Designing a minibinder for an HD/PDEase domain-containing protein

The binder covers a mostly helical surface near the N-terminus of an HD/PDEase domain-containing protein, where nonpolar side chains lie among polar and charged ones. All structures and binding effects here are computed rather than measured.

The target sequence: MINQAIEFATLSHQNQTRKGTDIPYILHCLEAGIIAANMTNKDGHVDSDVVCAAILHDTIEDANVSYETLKEVFNENIANLVKRQSEDKSKEWIDRKKETISFLKSNQSKDVEIATLADKLSNIRSIFRDYEVESEQLWNKFNAGKESQHWYYQSIAESFSQVKDTNEYREYRDLIRRVFEGKETNSDSENK

The 64-residue starting binder: MSEELRRRLEEFIEKVPEEDREELRELLESGRIEEFAAKMLEKLIEYHPEDLEKFFLVLVAVYR

Computed backbone of the complex, before any changes:
């Protein structure tokens, strides 16, 4: 199953890159899969459905893949997990993010939380790498500005209930502080 | 990364065409694991797609 998810995602995202870069989009998908695998590992056995869903998470939204195709190629659980992570791009940015946050807050599935955290951790890792190179200019490539992005990442962090005891969640929170809030040492002389 | 995990990743390099191996070795040796993984996936899909899950699981162990 994981073989098929990797091959499918790589072909589906062929020639796609991360926003504003030459970095192949499949790197993000693979990273999300690795995070989900580490979060679901029990005695050397990973949750194949959750790992596959993390690898495939943008195929509906960004690669013209249908829910029905994922269900037929993989299974209904994988297709459902991917669909739940897929936003309706016909809506405004703020409305899409509010719907995602609302869904996550009402969600009872740990698998949904793992797949969501895997995606968002990979995203904030990428933003942090960009921050190290571009500093505040990184925000020019986002339609929503820095403060809107900070609100979104923080709101996602607050919406989890079943993954807060993980190293992945702790890293996610740390990267939010480092990217958006900066180190207080650099601002101590100006403090506030 | 453990020496065993590095050796397992190197075994995958030996499965791809000779002309691609030096770039893959350089990425692995320099610790550029994400770039190594993306390039390695492209070659495994083309030449040895049956090994994709095995490769992925080695990467999971690297990051654990």
């Amino acid at each position: 199953m994981i073989n098929q998810a990797i091959e499918f995602a790589t072909l589906s995202h062929q020639n796609q890159t991360r926003k504003g870069t030459d970095i192949p989009y499949i790197l993000h998908c693979l990273e999300a899969g690795i995070i989900a695998a580490n979060m679901t590992n029990k005695d050397g056995h990973v949750d194949s459905d959750v790992v596959c869903a993390a690898i495939l998470h943008d195929t509906i939204e960004d690669a013209n893949v249908s829910y029905e195709t994922l269900k037929e190629v993989f299974n209904e659980n994988i297709a459902n997990l991917v669909k739940r992570q897929s936003e309706d791009k016909s809506k405004e940015w703020i409305d899409r993010k509010k719907e995602t946050i609302s869904f996550l807050k009402s969600n009872q599935s740990k698998d949904v939380e793992i797949a969501t955290l895997a995606d968002k951790l990979s995203n904030i890792r990428s933003i942090f790498r960009d921050y190290e190179v571009e500093s505040e200019q990184l925000w020019n490539k986002f339609n929503a500005g820095k403060e809107s992005q900070h609100w979104y990442y923080q709101s996602i962090a607050e919406s989890f209930s079943q993954v807060k005891d993980t190293n992945e969640y702790r890293e996610y929170r740390d990267l939010i502080r480092r990217v958006f809030e900066g180190k207080e040492t650099n601002s101590d002389s100006e403090n506030k | 990364m453990s020496e065993e995990l590095r050796r397992r990743l190197e075994e995958f390099i030996e499965k791809v065409p000779e002309e691609d191996r030096e770039e893959l070795r350089e990425l692995l040796e320099s610790g550029r694991i994400e770039e190594f993984a993306a390039k390695m996936l492209e070659k495994l899909i083309e030449y040895h797609p049956e090994d994709l899950e095995k490769f992925f699981l080695v990467l999971v162990a690297v990051y654990r």

On binder helix 3, E34 forms a salt bridge with target R129, A38 meets target L27, L41 meets target L30, and I45 lies against target E7 and T10. On helix 4, L52 and E53 sit by target N3, F56 nestles among target I2, I6, L30, G33, I34, A37, V51 and I55, and V60 and Y63 cover target I34. Mutations always refer to the binder. Each variant is compared with the parent sequence, the best design so far, and replaces it only by improving on it.

Introduce E34R, E53D and L59Q, and what you get is a decline in predicted binding. The variant cannot be placed reliably, so its contacts are unknown. Arginine at 34 would turn the attraction to target R129 into repulsion, which may contribute.

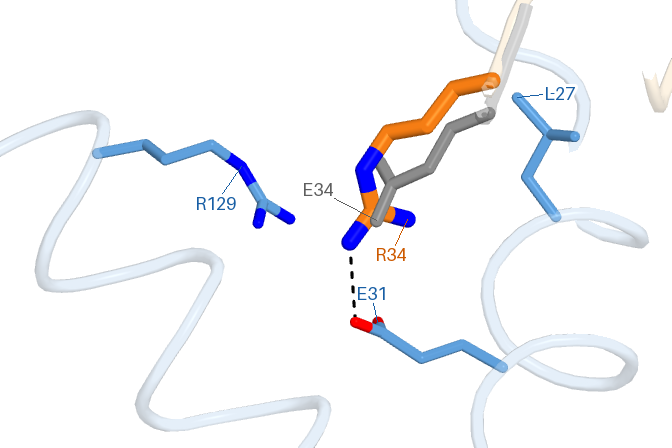
E34R beside target L27, E31 and R129, with the old side chain gray, the new one orange and target residues blue. Dashes in these pictures mark polar contacts in a single prediction; a bond that most other predictions lack is treated as absent in the text.

With E23Q, E34S, A38D and P49V in place, the target is predicted to be engaged worse than by the parent sequence. No dependable pose emerges. Serine cannot keep the salt bridge, and aspartate would put a charge against nonpolar target L27.

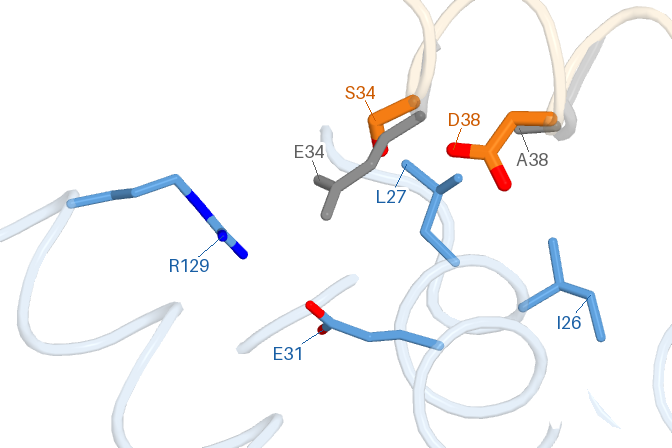
E34S and A38D, laid onto the earlier pose, near target I26, L27, E31 and R129.

Predicted binding, given V16L, I45V and L57M, rises. The shorter V45 keeps target T10 and trades E7 for L11, plausibly a better hydrophobic match. M57 only grazes target V46, and loop residue L16 makes no lasting target contact. All three are carried forward, their contributions unresolved.

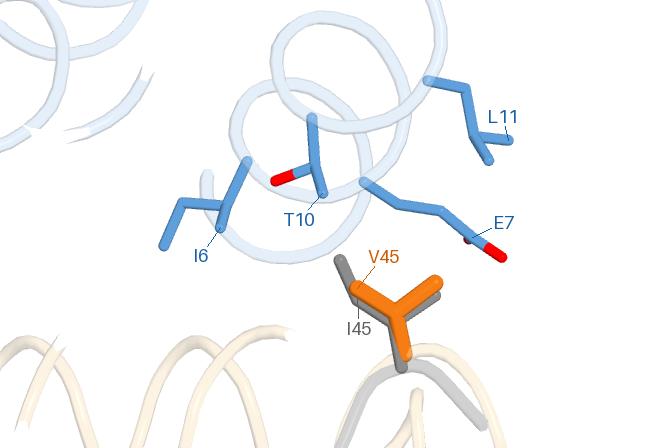
I45V beside target I6, E7, T10 and L11.

For L52N, F56S and R64L, the direction of predicted binding is sharply downward. The binder finds no reliable placement. Small, polar serine would vacate the hydrophobic pocket around F56, and asparagine would suit target I6 less well than leucine does.

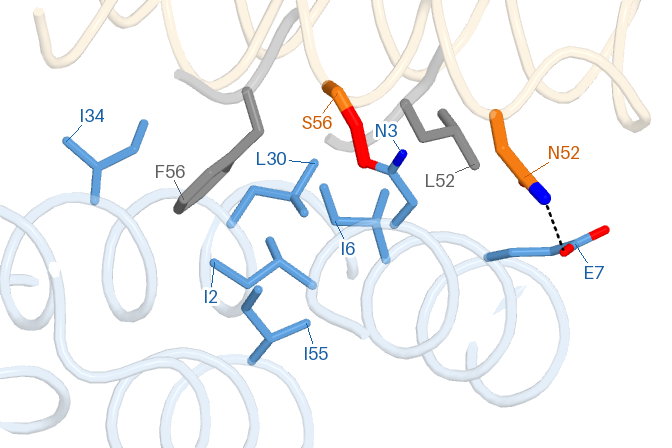
F56S and L52N among target I2, N3, I6, I34 and I55.

L52I, E53D, F56W and R64Y render the binder much less potent in predicted binding. With the pose uncertain, we can only infer that tryptophan crowds the pocket, or that reshaping 52 and 53 disturbs their backbone hydrogen bonds to target N3.

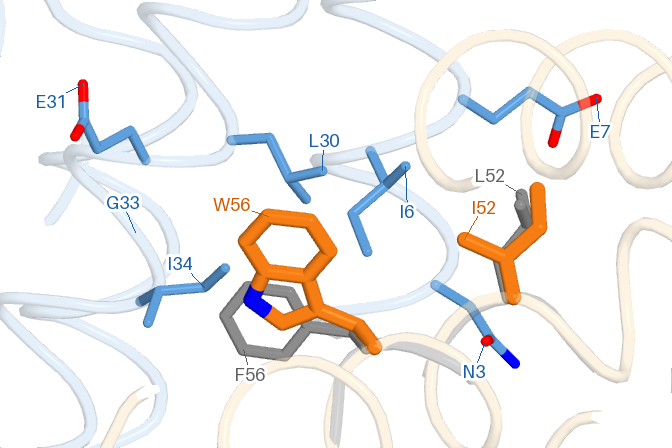
F56W and L52I, laid onto the earlier pose, near target N3, I6, L30 and I34.

L41T and Y63N earn a flag for a possible large gain in predicted affinity. T41 keeps target L30 but releases I26, and N63 stays against target I34. Meanwhile binder L59 settles onto I34 and F56 leaves L30. The smaller side chains may let the helices seat differently, though neither mutation can be credited alone. Both join the parent sequence.

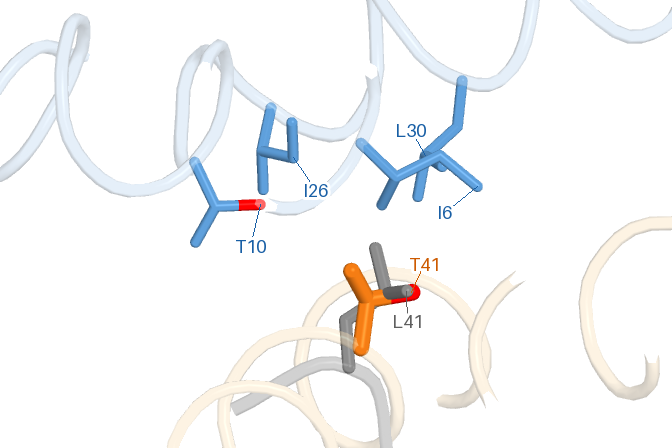
L41T beside target I6, T10, I26 and L30.

Introduce E34L, L52M, L59S and N63W, and you get a steep decline in predicted binding. No trustworthy structure results. Leucine cannot pair with target R129, and the cover over target I34 would become thinner at 59 and much bulkier at 63.

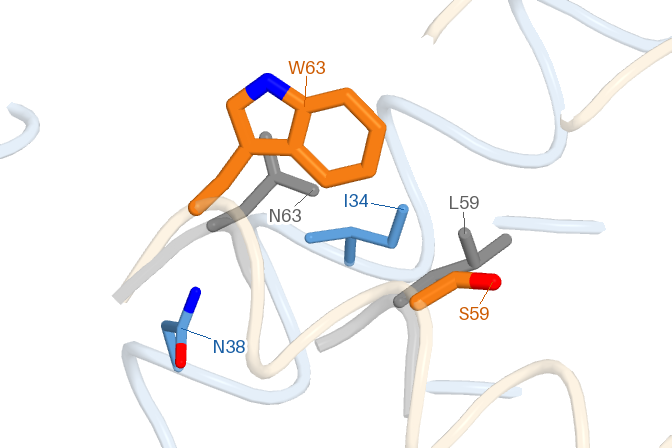
N63W and L59S, laid onto the earlier pose, near target I34 and N38.

With L24A, E34S, L52I and N63M in place, modelled engagement is far worse than for the parent sequence. S34 keeps target L27 but loses the salt bridge. I52 retains its backbone hydrogen bond, yet its packing shrinks from target N3, I6 and E7 to I6 alone. M63 still meets target I34, while L59 lets go. These losses may add up; position 24 stays outside the interface.

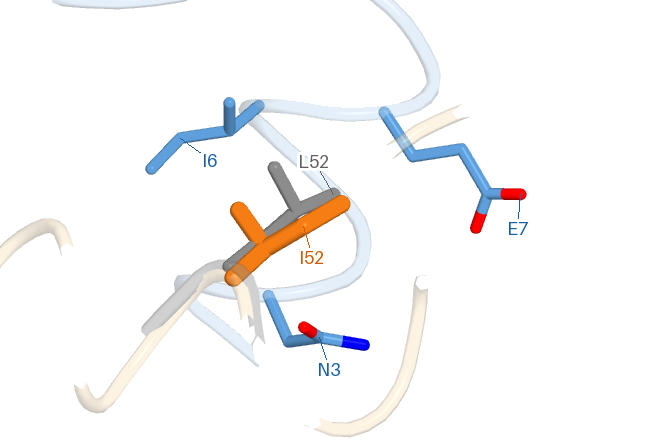
L52I beside target N3, I6 and E7.

Computed binding, given F56Y and R64N, drops steeply. The pose is unresolved. Tyrosine would bring a hydroxyl into a nonpolar pocket, where shedding water is costly, and the hydrogen bond from the binder's terminal R64 to target N38 may also be lost.

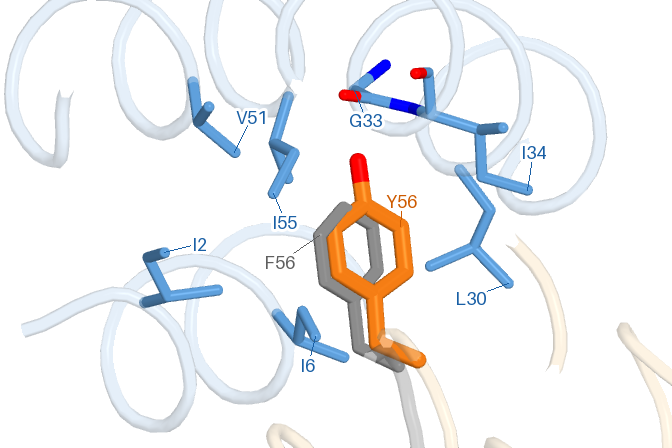
F56Y among target I2, I6, G33, I34, V51 and I55.

For E34M, E42L, F56M and L59F, predicted binding heads far downward. M56 gains target L30 but no longer reaches A37 and I55, suggesting that a flexible chain fills the pocket less well than a ring. M34 touches target R129 without pairing charges, and F59 stays on target I34. Binder T41 and V45 also lose target L30 and L11, respectively.

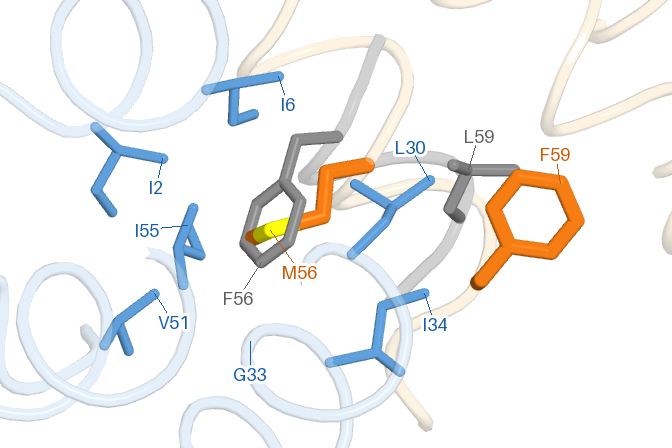
F56M and L59F among target I6, L30, I34, V51 and I55.

E42F and D51Y leave the binder's predicted potency about unchanged. F42 rests against target T10, P24 and I26, which glutamate only brushed, while position 51 still just skims target N3. Binder L59 loses target I34, which may offset the added packing. The parent sequence stays.

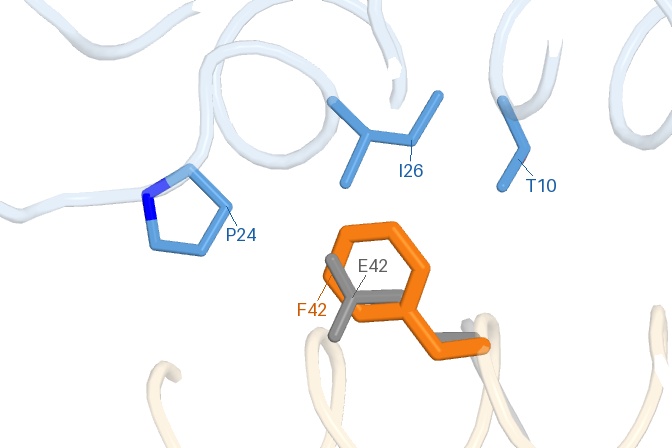
E42F beside target T10, P24 and I26.

The flag on L52K, K54Q and N63S is a possible large loss of predicted affinity. The variant has no settled position. Lysine would bring charge to where L52 lies against target I6, a plausible cost, whereas K54 has no regular target contact to lose.

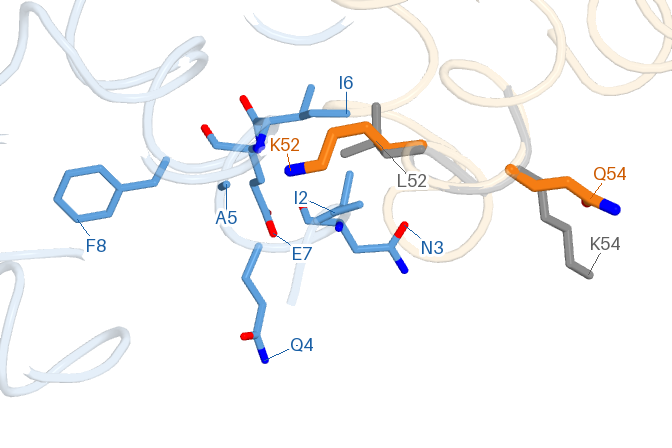
L52K and K54Q, laid onto the earlier pose, near target N3, I6 and E7.

Introduce E50Y, F56L and N63Y, and the result is a large decline in computed binding. Y50 preserves a backbone hydrogen bond to target N3, and Y63 still meets target I34. L56, however, retains only target I6 and I34, so an underfilled pocket is a likely explanation.

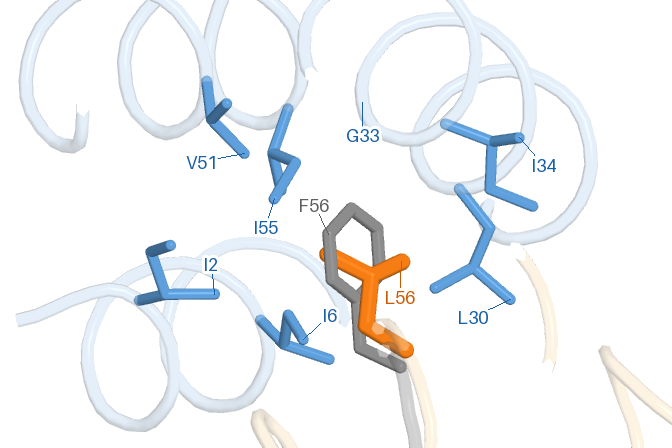
F56L among target I2, I6, I34, V51 and I55.

With L52W and E53Y in place, the target is predicted to be engaged about as well as by the parent sequence. The pose, however, differs. Both residues give up their backbone hydrogen bonds to target N3; W52 moves onto target L30, E31 and I34, and Y53 grazes target E31, R125 and R129. This says little about whether tryptophan fits the original site, and neither mutation is kept.

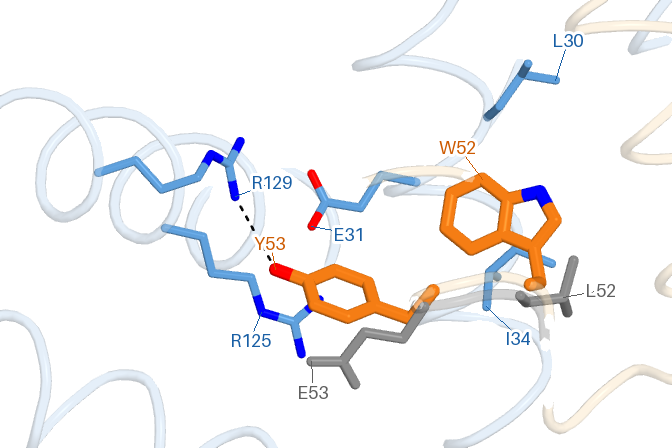
L52W and E53Y near target L30, E31, I34, R125 and R129, with the old binder laid onto the new pose.

Expected binding, given A38K, E50L, V60L and R64N, drops sharply. No credible pose shows why. Larger side chains might crowd the places where A38 meets target L27 and V60 meets target I34 and A37, and the bond to target N38 is again at risk.

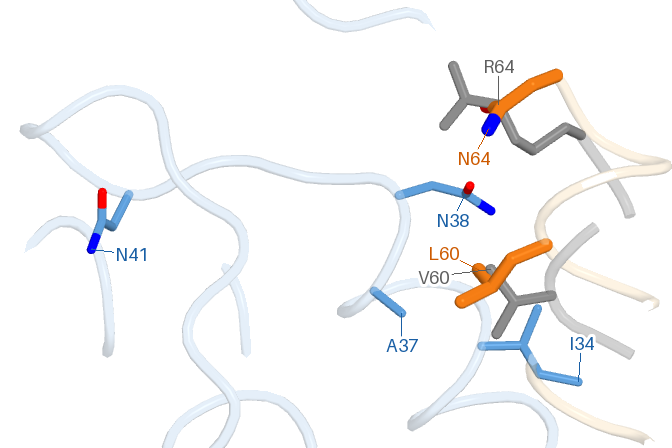
V60L and R64N near target I34, A37, N38 and N41.

For E34D, L52K, E53A and R64K, the predicted direction is steeply downward. The new contacts are uncertain. Lysine would again sit by target I6, alanine would offer target I2 and N3 less surface, and the shorter aspartate might fall short of target R129.

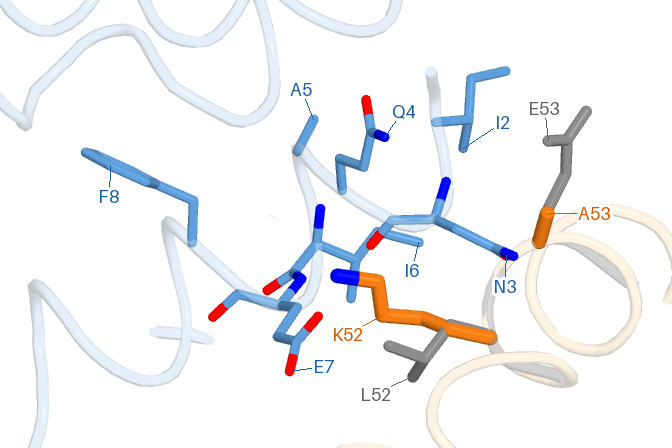
E53A and L52K, laid onto the earlier pose, near target I2, N3, I6 and E7.

T41L and V45I render the binder less potent in predicted binding. Both restore starting residues. L41 only brushes target L30, which threonine sits against, and I45 loses target L11. Binder F56 regains target L30, but E34, E53 and L59 lose packing against target L27, N3 and I34, respectively. Extra bulk on helix 3 seems to alter the seating of both helices.

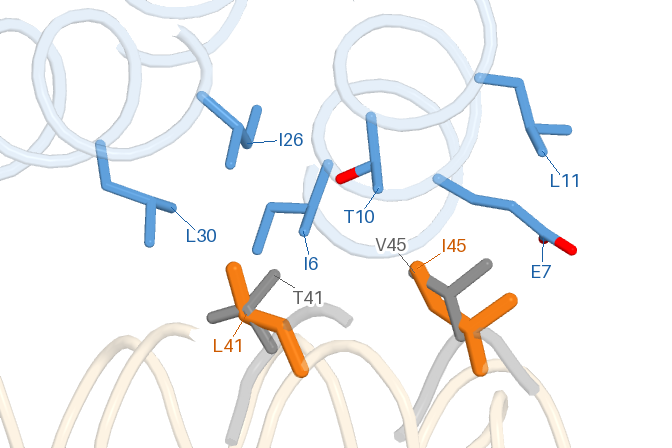
V45I and T41L near target E7, T10, L11, I26 and L30.

L5N, F12L, E42F and K54S are flagged for a possible gain in predicted affinity. F42 again turns glancing contacts into packing against target T10, P24 and I26, while the other positions stay off the interface. Since E42F with D51Y gives no clear gain, these contacts do not fully explain the result. All four mutations are kept.

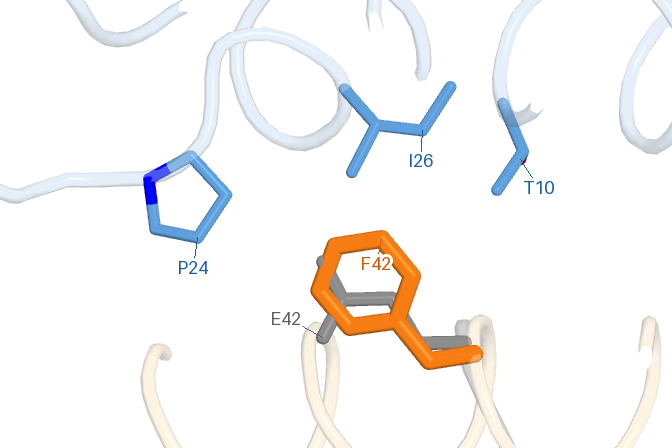
E42F against target T10, P24 and I26.

The best design carries L5N, F12L, V16L, L41T, E42F, I45V, K54S, L57M and Y63N. It is predicted to bind far better than the starting binder, with a confidently modelled interface.

Its sequence: MSEENRRRLEELIEKLPEEDREELRELLESGRIEEFAAKMTFKLVEYHPEDLESFFMVLVAVNR

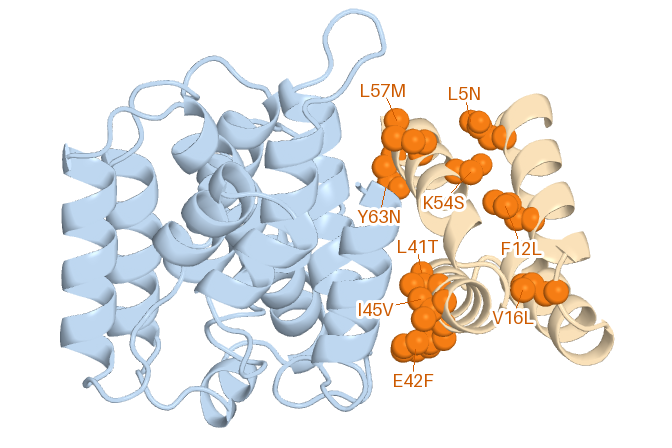
The whole final complex, target pale blue and binder pale orange, with side chains that differ from the start as orange spheres.

Because mutations always come in groups here, each position's preference is an inference. On binder helix 4, the predictions favor phenylalanine at 56, filling the pocket formed by target I2, I6, G33, I34, A37, V51 and I55. They favor L52 against target I6 and E53 against target I2, with backbone hydrogen bonds from 50, 52 and 53 to target N3. Binder L59, V60 and N63 cover target I34.

On helix 3, they favor compact side chains: A38 against target L27, T41 against L30, and V45 against E7, T10 and L11. Phenylalanine fits at 42, though its own benefit is unproven. Glutamate at binder position 34 is not among the final design's main contacts, yet every variant replacing it fares worse. The predictions argue against smaller, larger or more polar replacements for F56, charge at 38 or 52, and added bulk at 41 and 45 together.